The binder covers a mostly helical strip of Altered inheritance of mitochondria protein 41 from Botryosphaeriales. The strip is two stretches of helix joined by a loop, and it mixes greasy, polar and charged side chains. The binder is a minibinder of 63 residues.

Target sequence: MSFLSNRLRPARLCLRCMREFVRPSSTASSPSPILSRLREDMKNAMRSKDSARLAVVRSILNDITNASKTAKPISDDVQLRALLLKKINQSKDAAQQFRDAKREDLAEKEDSSAVVLKTYVGEIEETMGGIVAAEELQRVVKETIESWQDGKPVMGKVMEKIMGPGGALEGRMVEKGDLAKVVKEALGK

Starting binder sequence: QEYPVESFSDSQWNFGERLAQYAAEDGLPEEAERLQSMLRDARGSNDAEELAAFARRLMPRLQ

The predicted pose of the binder on its target:
């Protein structure tokens, strides 16, 4: 029982086993851990009467609910991160408008909201290990198509091969629109 | 020639909603409700100028 993260050290097969046992689910339908965190944070903010955090968390959850009624629901951490970045920009813009109106007090409220939003963005980015860059998408798609064995590669099958079980990008945060675009370009050649 | 701009930008929509929120918190609920009503109407109407004028009058009353 060595050290706090002791399980990296049983070097034989245990390091590999520990990683595989704790590997998070890669399915796109899995609930985002941050969504569960947001609901818990809302309850905690109500109990502690932290009205600034409560307002931010409520706003996020309302936007998620509203998006679920549209063609672009927020269903994974990539989409959630995009929403949070948009809200950060909105708060920065509102803060500037309040400063232009000599209302520094209201601008500081908006700045505090942006800090809370950045905290959630940071947690998503830690979980993701970073969004897959376009260069890596292109490489993976090229390799998948070049090694294709099941007749003609079609977009849906290529994307499922890449993102599904055993795929090169399983468990990674991938913008599906970006992946689809890269696959379409690679197949249209 | 300048555009006769009658549509709100996303920035103006967001700012208006922030103002309505703060008005409600500051004990100005009728002003908050009016601003929210104007925001809904302005998205599909020519009320953008009236909303902007109201928002400009409301902001100094916030604390």
């Amino acid at each position: 029982m060595s050290f706090l993260s002791n399980r990296l050290r049983p070097a034989r097969l245990c390091l590999r086993c520990m990683r595989e046992f704790v590997r998070p689910s890669s399915t796109a339908s899995s609930p985002s851990p941050i969504l569960s965190r947001l609901r818990e944070d809302m309850k905690n903010a109500m109990r502690s009467k932290d009205s600034a955090r409560l307002a931010v968390v409520r706003s996020i959850l309302n936007d998620i609910t509203n998006a679920s009624k549209t063609a672009k629901p927020i269903s994974d951490d990539v989409q959630l991160r995009a929403l949070l970045l948009k809200k950060i920009n909105q708060s920065k813009d509102a803060a500037q408008q309040f400063r232009d109106a000599k209302r520094e007090d209201l601008a500081e409220k908006e700045d505090s909201s942006a800090v809370v939003l950045k905290t959630y963005v940071g947690e998503i980015e830690e979980t993701m290990g970073g969004i897959v860059a376009a260069e890596e998408l292109q490489r993976v798609v090229k390799e998948t198509i070049e090694s294709w064995q099941d007749g003609k590669p079609v977009m849906g099958k290529v994307m499922e091969k890449i993102m599904g079980p055993g795929g090169a990008l399983e468990g990674r945060m991938v913008e599906k629109g970006d992946l689809a675009k890269v696959v379409k370009e690679a197949l249209g050649k | 020639q300048e555009y006769p701009v009658e549509s709100f930008s996303d920035s103006q929509w967001n700012f208006g909603e922030r103002l309505a929120q703060y008005a409600a918190e500051d004990g100005l609920p009728e002003e908050a409700e009016r601003l929210q009503s104007m925001l809904r109407d302005a998205r599909g109407s020519n009320d953008a100028e009236e909303l902007a004028a109201f928002a400009r009058r409301l902001m100094p009353r916030l604390q």

On the target, the first helical stretch offers Q90, S91, D93, A94, Q97, F98 and A101. The loop holds R103, and the next stretch offers L106, K109 and E110. In the starting model, the binder's first helix lies along most of this. S11 hydrogen-bonds to D93 and Q97, N14 to the backbone of Q90, and F15 rests against A94, Q97 and F98. Near the binder's far end, M59 and L62 both reach R103 through their own backbones.

Structures and outcomes alike are computed, not measured: every gain, loss or lack of change below is a model's estimate. Whether any of these designs really binds is unknown. Each trial alters the baseline, meaning the best design so far.

## Trial 1

What happens with R to H at position 18 and L to Y at position 19, side by side on the first helix? R18 hydrogen-bonds to the target's S91 and forms a salt bridge with E110, while L19 rests against F98.

Predicted binding is weaker, so the baseline stays. The model finds no placement it trusts, so no new contacts can be read. The pair may suffer from losing arginine's full charge near E110, from the bulkier Y19, or from both; this trial cannot separate them.

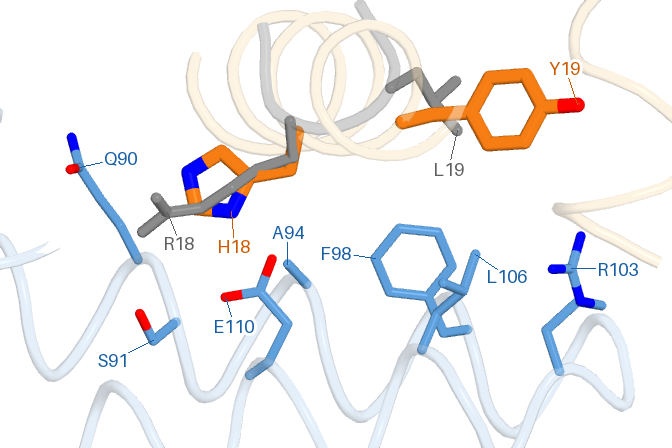
R to H at position 18 and L to Y at position 19, with the old side chains in gray, the new ones in orange and target residues including S91, F98 and E110 in blue. Only one of the repeated predictions is pictured each time, with dashes for its possible hydrogen bonds; a bond that most other predictions lack is treated as absent in the text.

## Trial 2

Can the third helix take M to L at position 59, alongside Q to R at position 36 on the second helix? M59 lies against F98, A101 and R103, and its backbone hydrogen-bonds to R103. Q36 has no steady contact with the target.

The pair is predicted to be helpful, and both replacements join the baseline. L59 keeps F98, R103 and the backbone bond but gives up A101. R36 still touches nothing steadily. The whole pose shifts, and F15 loses A94. Leucine's compact, greasy side chain may suit F98, though R36 could share the credit.

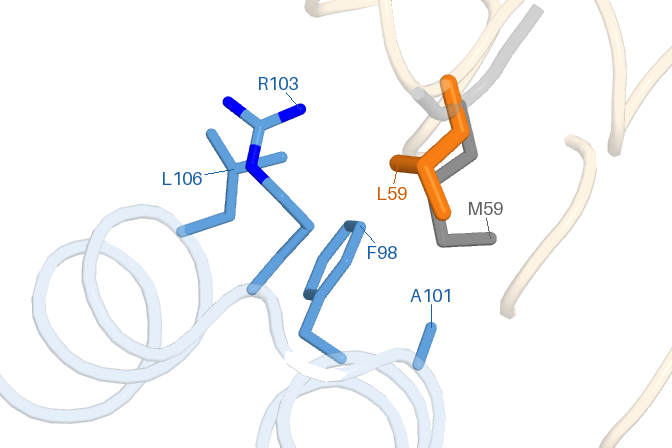
M to L at position 59, shown with F98, A101, R103 and L106 of the target.

## Trial 3

What if R to H at position 18 returns, this time with L to V at position 62? In the current baseline, R18 keeps only its salt bridge with E110. L62, in the loop at the binder's end, touches L106 and hydrogen-bonds to R103 through its backbone.

Predicted binding is stronger, and both replacements are carried forward. H18 now rests against A94 and E110 and hydrogen-bonds to E110, while V62 keeps both of its predecessor's contacts. N14 gains a hydrogen bond to D93, and L19 loses its contact with F98. Histidine is smaller than arginine yet still polar, which may let it sit close to both A94 and E110. The two replacements are not separated.

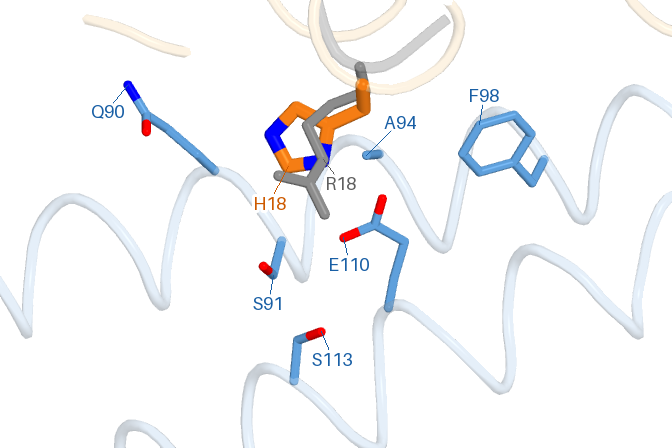
R to H at position 18, shown with target residues including A94, F98 and E110.

## Trial 4

Would the interface accept L to V at position 19 and L to Y at position 59? L19 now only grazes F98. L59 lies against F98 and R103, with its backbone bonded to R103.

The pair is predicted to be very harmful, and neither replacement is kept. No reliable pose emerges to show new contacts. Tyrosine is larger than leucine and carries a polar hydroxyl, so it may fit poorly at position 59, but V19 was changed too.

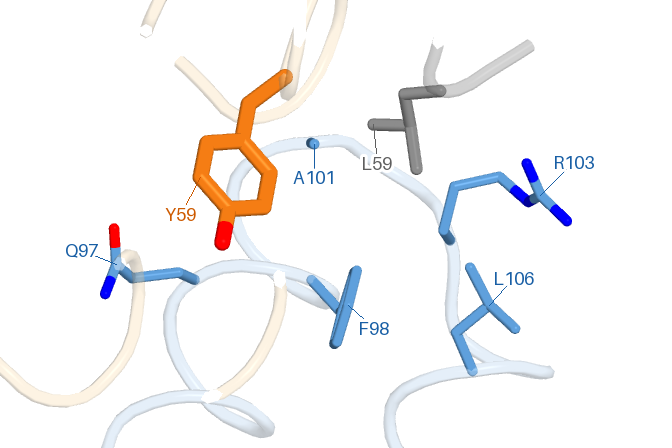
L to Y at position 59, laid onto the earlier design's pose, with F98, R103 and L106 among the target residues.

## Trial 5

How about S to N at position 11 and L to D at position 59? S11, on the first helix, hydrogen-bonds to D93 and Q97 and also bonds to Q97 through its backbone. L59 has the contacts just described.

Predicted binding is far weaker, and the baseline is unchanged. Again the model offers no dependable pose. A charged aspartate is a poor match for greasy F98, which may outweigh any attraction to R103. The share owed to N11 stays unknown.

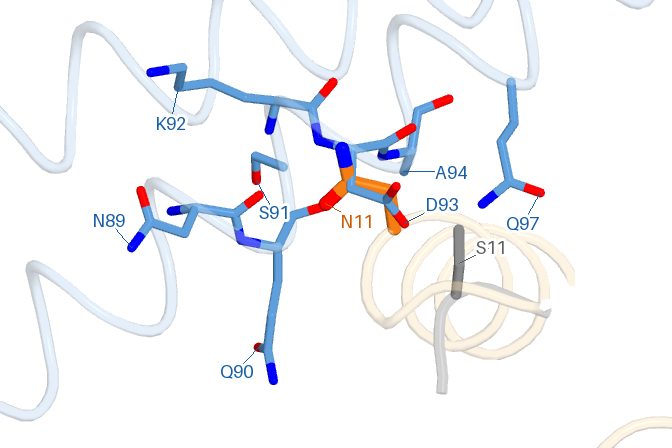
S to N at position 11, laid onto the earlier design's pose, with D93 and Q97 among the target residues.

## Trial 6

Does R to K at position 43 matter, when R43 sits on the second helix without steady contact with the target?

The replacement is predicted to be harmless, with binding about the same, and it is not adopted. K43 touches nothing steadily either, although H18 picks up a contact with F98. Both side chains are long and positively charged, which may be why so little changes.

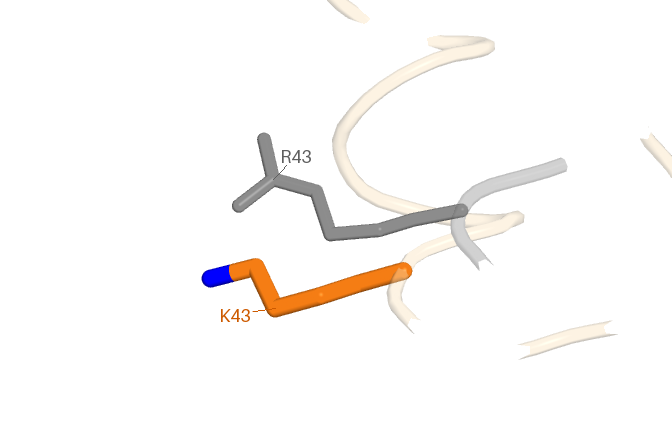
R to K at position 43, with no target residue close enough to be drawn.

## Trial 7

Now consider W to E at position 13 on the first helix and S to R at position 37 on the second. Neither W13 nor S37 has a steady contact with the target. Can such changes count?

Predicted binding is stronger, and both replacements enter the baseline. E13 and R37 make no steady contact either, so the interface does not explain the gain. Both swaps put charge on the binder away from the target, which may suit the binder itself.

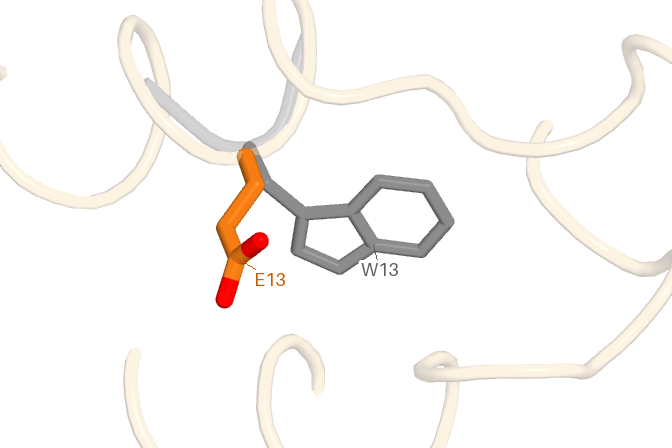
W to E at position 13, with no target residue close enough to be drawn.

## Trial 8

What follows from L to Y at position 19 and E to L at position 25, both on the first helix? L19 grazes F98, and E25 just brushes the target's A55.

The pair is predicted to be very harmful and is dropped. No trustworthy pose is available to show why. The larger, more polar Y19 may be hard to place beside F98, but L25 could be just as responsible.

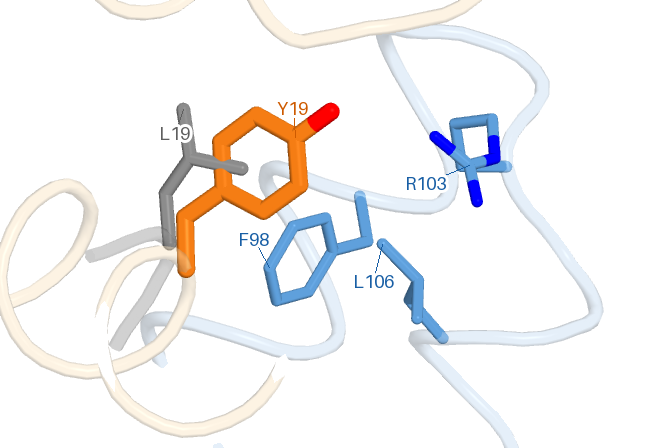
L to Y at position 19, shown with F98, R103 and L106 of the target.

## Trial 9

Suppose H becomes E at position 18 while L goes back to M at position 59. H18 touches A94, F98 and E110 and hydrogen-bonds to E110. L59 touches F98 and R103 and holds R103 through its backbone.

Predicted binding is much weaker, and the baseline stands. The pose is too uncertain to read. E18 would bring a negative charge towards the negative E110, a likely source of repulsion, yet M59 may contribute as well.

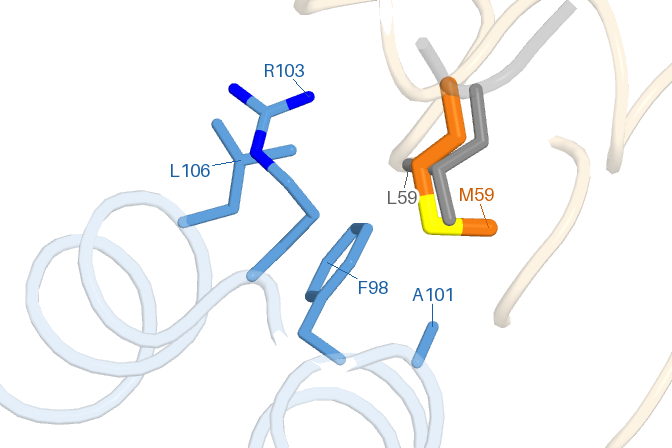
L to M at position 59, shown with F98, A101, R103 and L106 of the target.

## Trial 10

Is there freedom near the binder's end, with P to E at position 60 and V to I at position 62? P60 only skims R103, and V62 now holds R103 through its backbone alone.

Together they are predicted to be harmless, leaving binding about level, and neither is adopted. E60 still just skims R103, and I62 keeps the backbone bond. Isoleucine is only slightly larger than valine and equally greasy, which may explain why that bond survives.

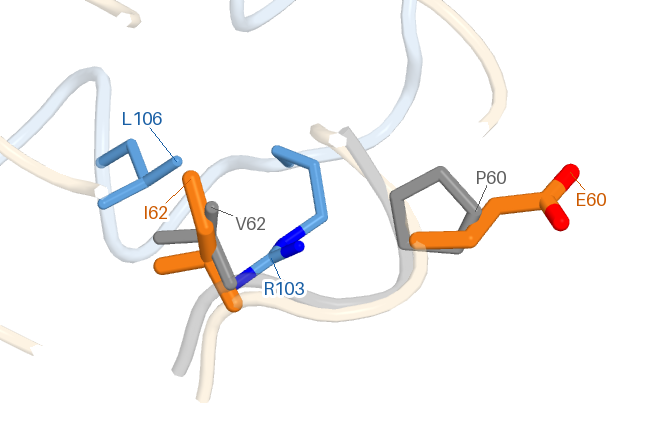
P to E at position 60 and V to I at position 62, shown with R103 and L106 of the target.

## Trial 11

What can L to M at position 51 do, on the third helix, where L51 has no steady contact with the target?

Taken alone, it is predicted to be helpful, and M51 becomes part of the baseline. The new side chain does not touch the target steadily either, so the contacts leave the gain unexplained. An effect within the binder is possible, since methionine is more flexible than leucine.

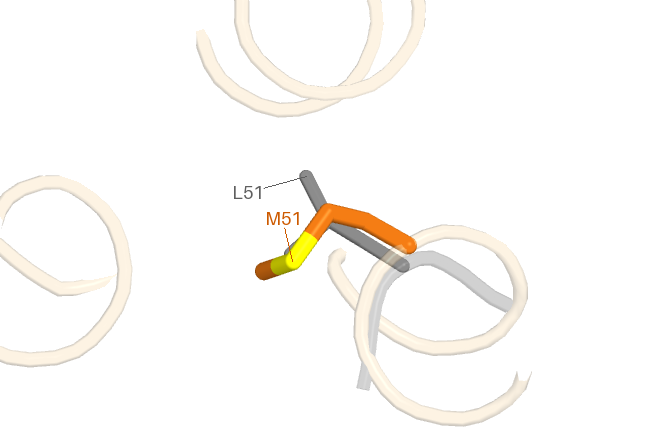
L to M at position 51, with no target residue close enough to be drawn.

## Trial 12

Could larger rings help the first helix, with S to H at position 11 and F to W at position 15? S11 hydrogen-bonds to D93 and Q97, with a further backbone bond to Q97. F15 lies against Q97 and F98.

Predicted binding is far weaker, so both are left out. H11 keeps a hydrogen bond to D93 and rests against it but loses Q97. W15 holds the same neighbors as F15, and L19 regains F98. The bulk of H11 may cost the Q97 bonds, though W15 is not cleared.

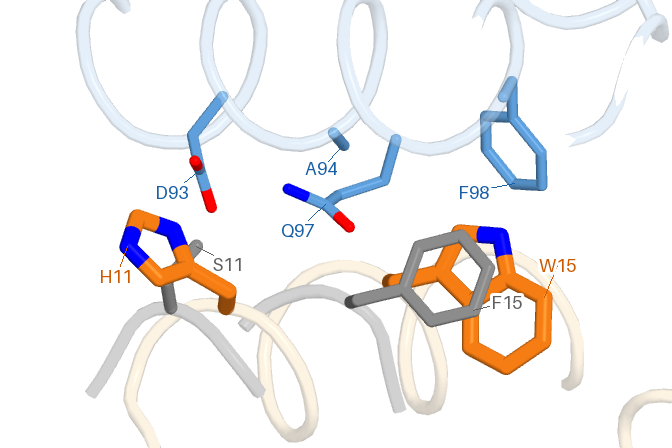
S to H at position 11 and F to W at position 15, shown with D93, A94, Q97 and F98 of the target.

## Trial 13

If leucine works at position 59, does its isomer? The replacement is L to I, and L59 touches F98 and R103 with a backbone bond to R103.

On its own, this is predicted to be very harmful, and L59 remains. I59 keeps R103 and the backbone bond but loses F98. H18 also loses F98, while L19 gains it. The two side chains are equally greasy and equal in size, so the difference probably lies in shape.

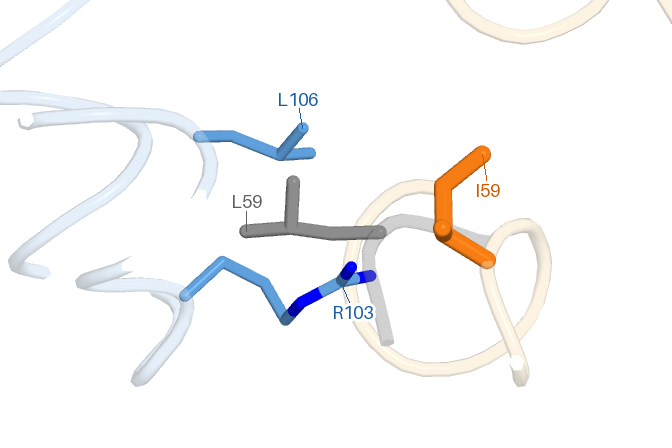
L to I at position 59, with the old binder laid onto the new pose beside R103 and L106 of the target.

## Trial 14

What about Y to E at position 22 with L to F at position 59? Y22, on the first helix, lies against F98, L106, K109 and E110 and hydrogen-bonds to E110. L59 keeps its usual hold on F98 and R103.

Predicted binding is far weaker, and neither replacement survives. The model gives no firm pose. E22 swaps a broad aromatic ring for a negative charge near E110, a plausible problem, but F59 changes at the same time.

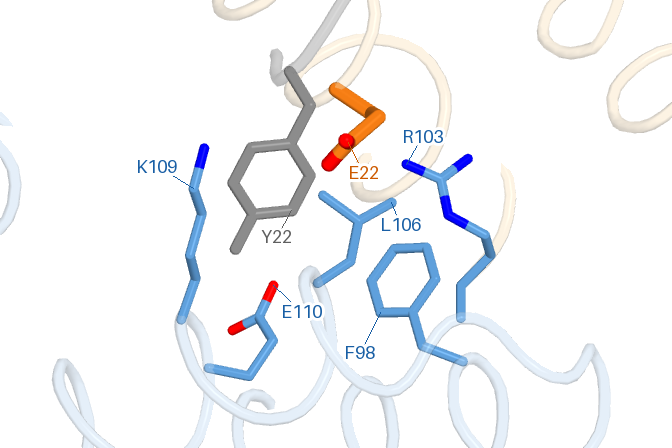
Y to E at position 22, laid onto the earlier design's pose, with F98, L106, K109 and E110 among the target residues.

## Trial 15

How large can position 62 become? Here V becomes W, where V62 supplies a backbone hydrogen bond to R103.

This single replacement is predicted to be very harmful, and V62 stays. W62 lies against R103 and L106, but the backbone bond is gone and the pose moves. S11 loses its backbone bond to Q97, N14 its bond to D93, and H18 its contact with A94, while L19 gains F98. Tryptophan's size probably forces the shift.

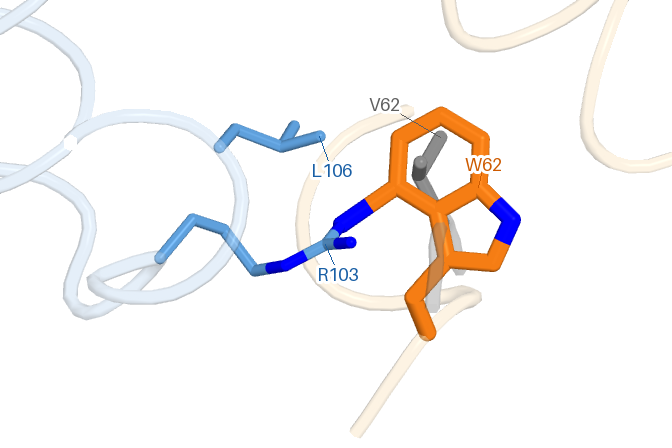
V to W at position 62, with the old binder laid onto the new pose beside R103 and L106 of the target.

## Trial 16

Can N to Q at position 14 pair with V to E at position 62? N14, on the first helix, hydrogen-bonds to D93 and to the backbone of Q90, and rests against Q90. V62 bonds to R103 through its backbone.

Predicted binding is much weaker, and the baseline holds. No reliable pose shows what replaces those contacts. Glutamine has the same amide group as asparagine on a longer side chain, so reach may matter at position 14, but E62 may be to blame instead.

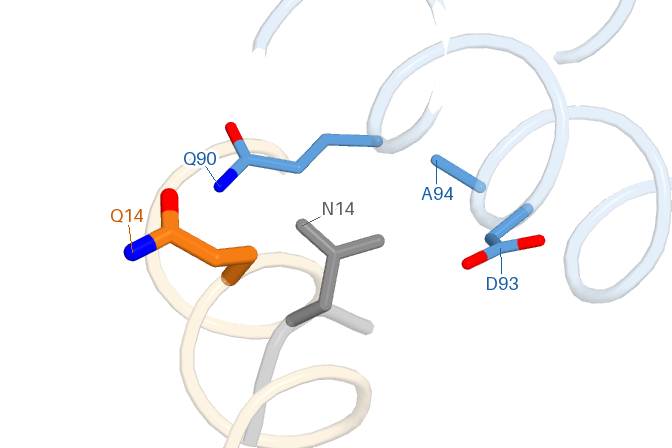
N to Q at position 14, shown with Q90, D93 and A94 of the target.

## Trial 17

What does L to M at position 59 do by itself? L59 touches F98 and R103 and bonds to R103 through its backbone.

It is predicted to be very harmful even alone, and L59 is retained. M59 touches only R103: F98 and the backbone bond are both lost, the pose shifts, and N14 loses D93. Methionine's longer, more flexible side chain may settle less well here than leucine's.

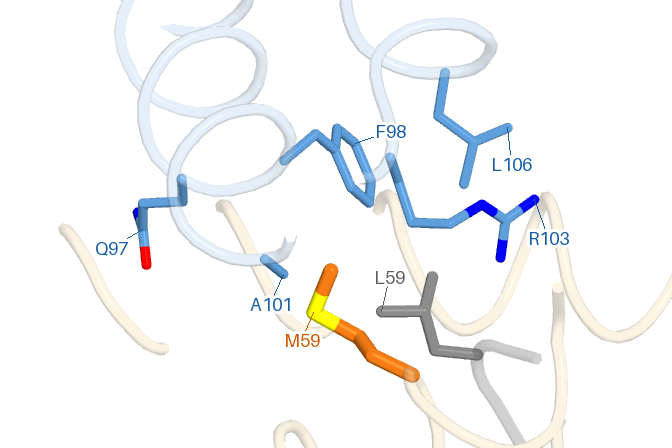
L to M at position 59, shown with Q97, F98, A101, R103 and L106 of the target.

## Trial 18

Does the first helix tolerate F to Y at position 15, tried with V to I at position 62? F15 lies against Q97 and F98, and V62 makes its backbone bond to R103.

The pair is predicted to be harmless: binding is about the same, and the baseline does not change. Y15 keeps both neighbors, and I62 keeps its bond. Tyrosine retains the aromatic ring, which may be what counts beside F98.

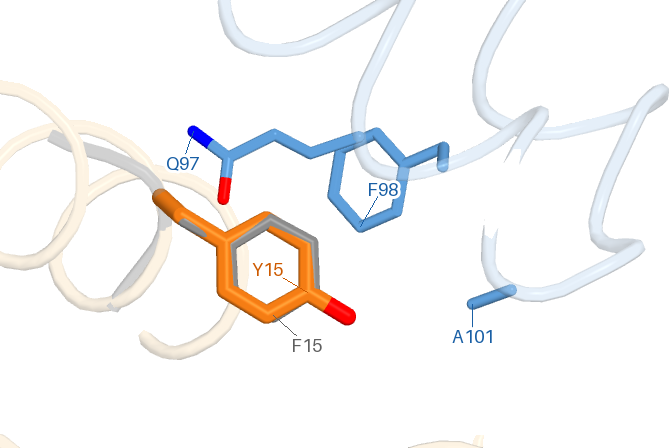
F to Y at position 15, shown with Q97, F98 and A101 of the target.

## What this target wants from a binder

The best design overall is the baseline set in trial 11. It carries E13, H18, R36, R37, M51, L59 and V62, and its predicted binding is far stronger than the starting design's.

Final binder sequence: QEYPVESFSDSQENFGEHLAQYAAEDGLPEEAERLRRMLRDARGSNDAEEMAAFARRLLPRVQ

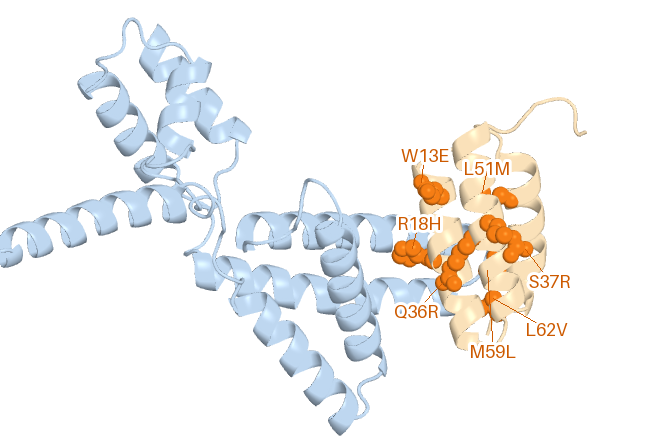
The whole final complex, with the target in pale blue, the binder in pale orange and the side chains that differ from the start as orange spheres.

The clearest preference is at position 59. The predictions favor leucine there, against F98 and R103. Isoleucine and methionine each do much worse alone; tyrosine, aspartate and phenylalanine also fare badly, but only in company with other replacements.

At position 62, they favor a modest greasy side chain that leaves the backbone bond to R103 intact. Valine and isoleucine both fit that description, whereas tryptophan breaks the bond. Glutamate is doubtful, having been tried only with Q14.

Along the first helix, the predictions favor small, polar S11 near D93 and Q97, and N14 near Q90 and D93. Position 15 wants an aromatic ring: phenylalanine and tyrosine look interchangeable, while tryptophan remains uncertain. H18 and Y22 both serve F98 and E110, and adding negative charge at either looks risky, though neither glutamate was tried alone. Leucine is the safer choice at position 19, again without a test in isolation.

Away from the target, K43 changes little, while M51 alone, and E13 with R37, are predicted to help. Positions without target contacts therefore still deserve attention, even when the interface cannot say why.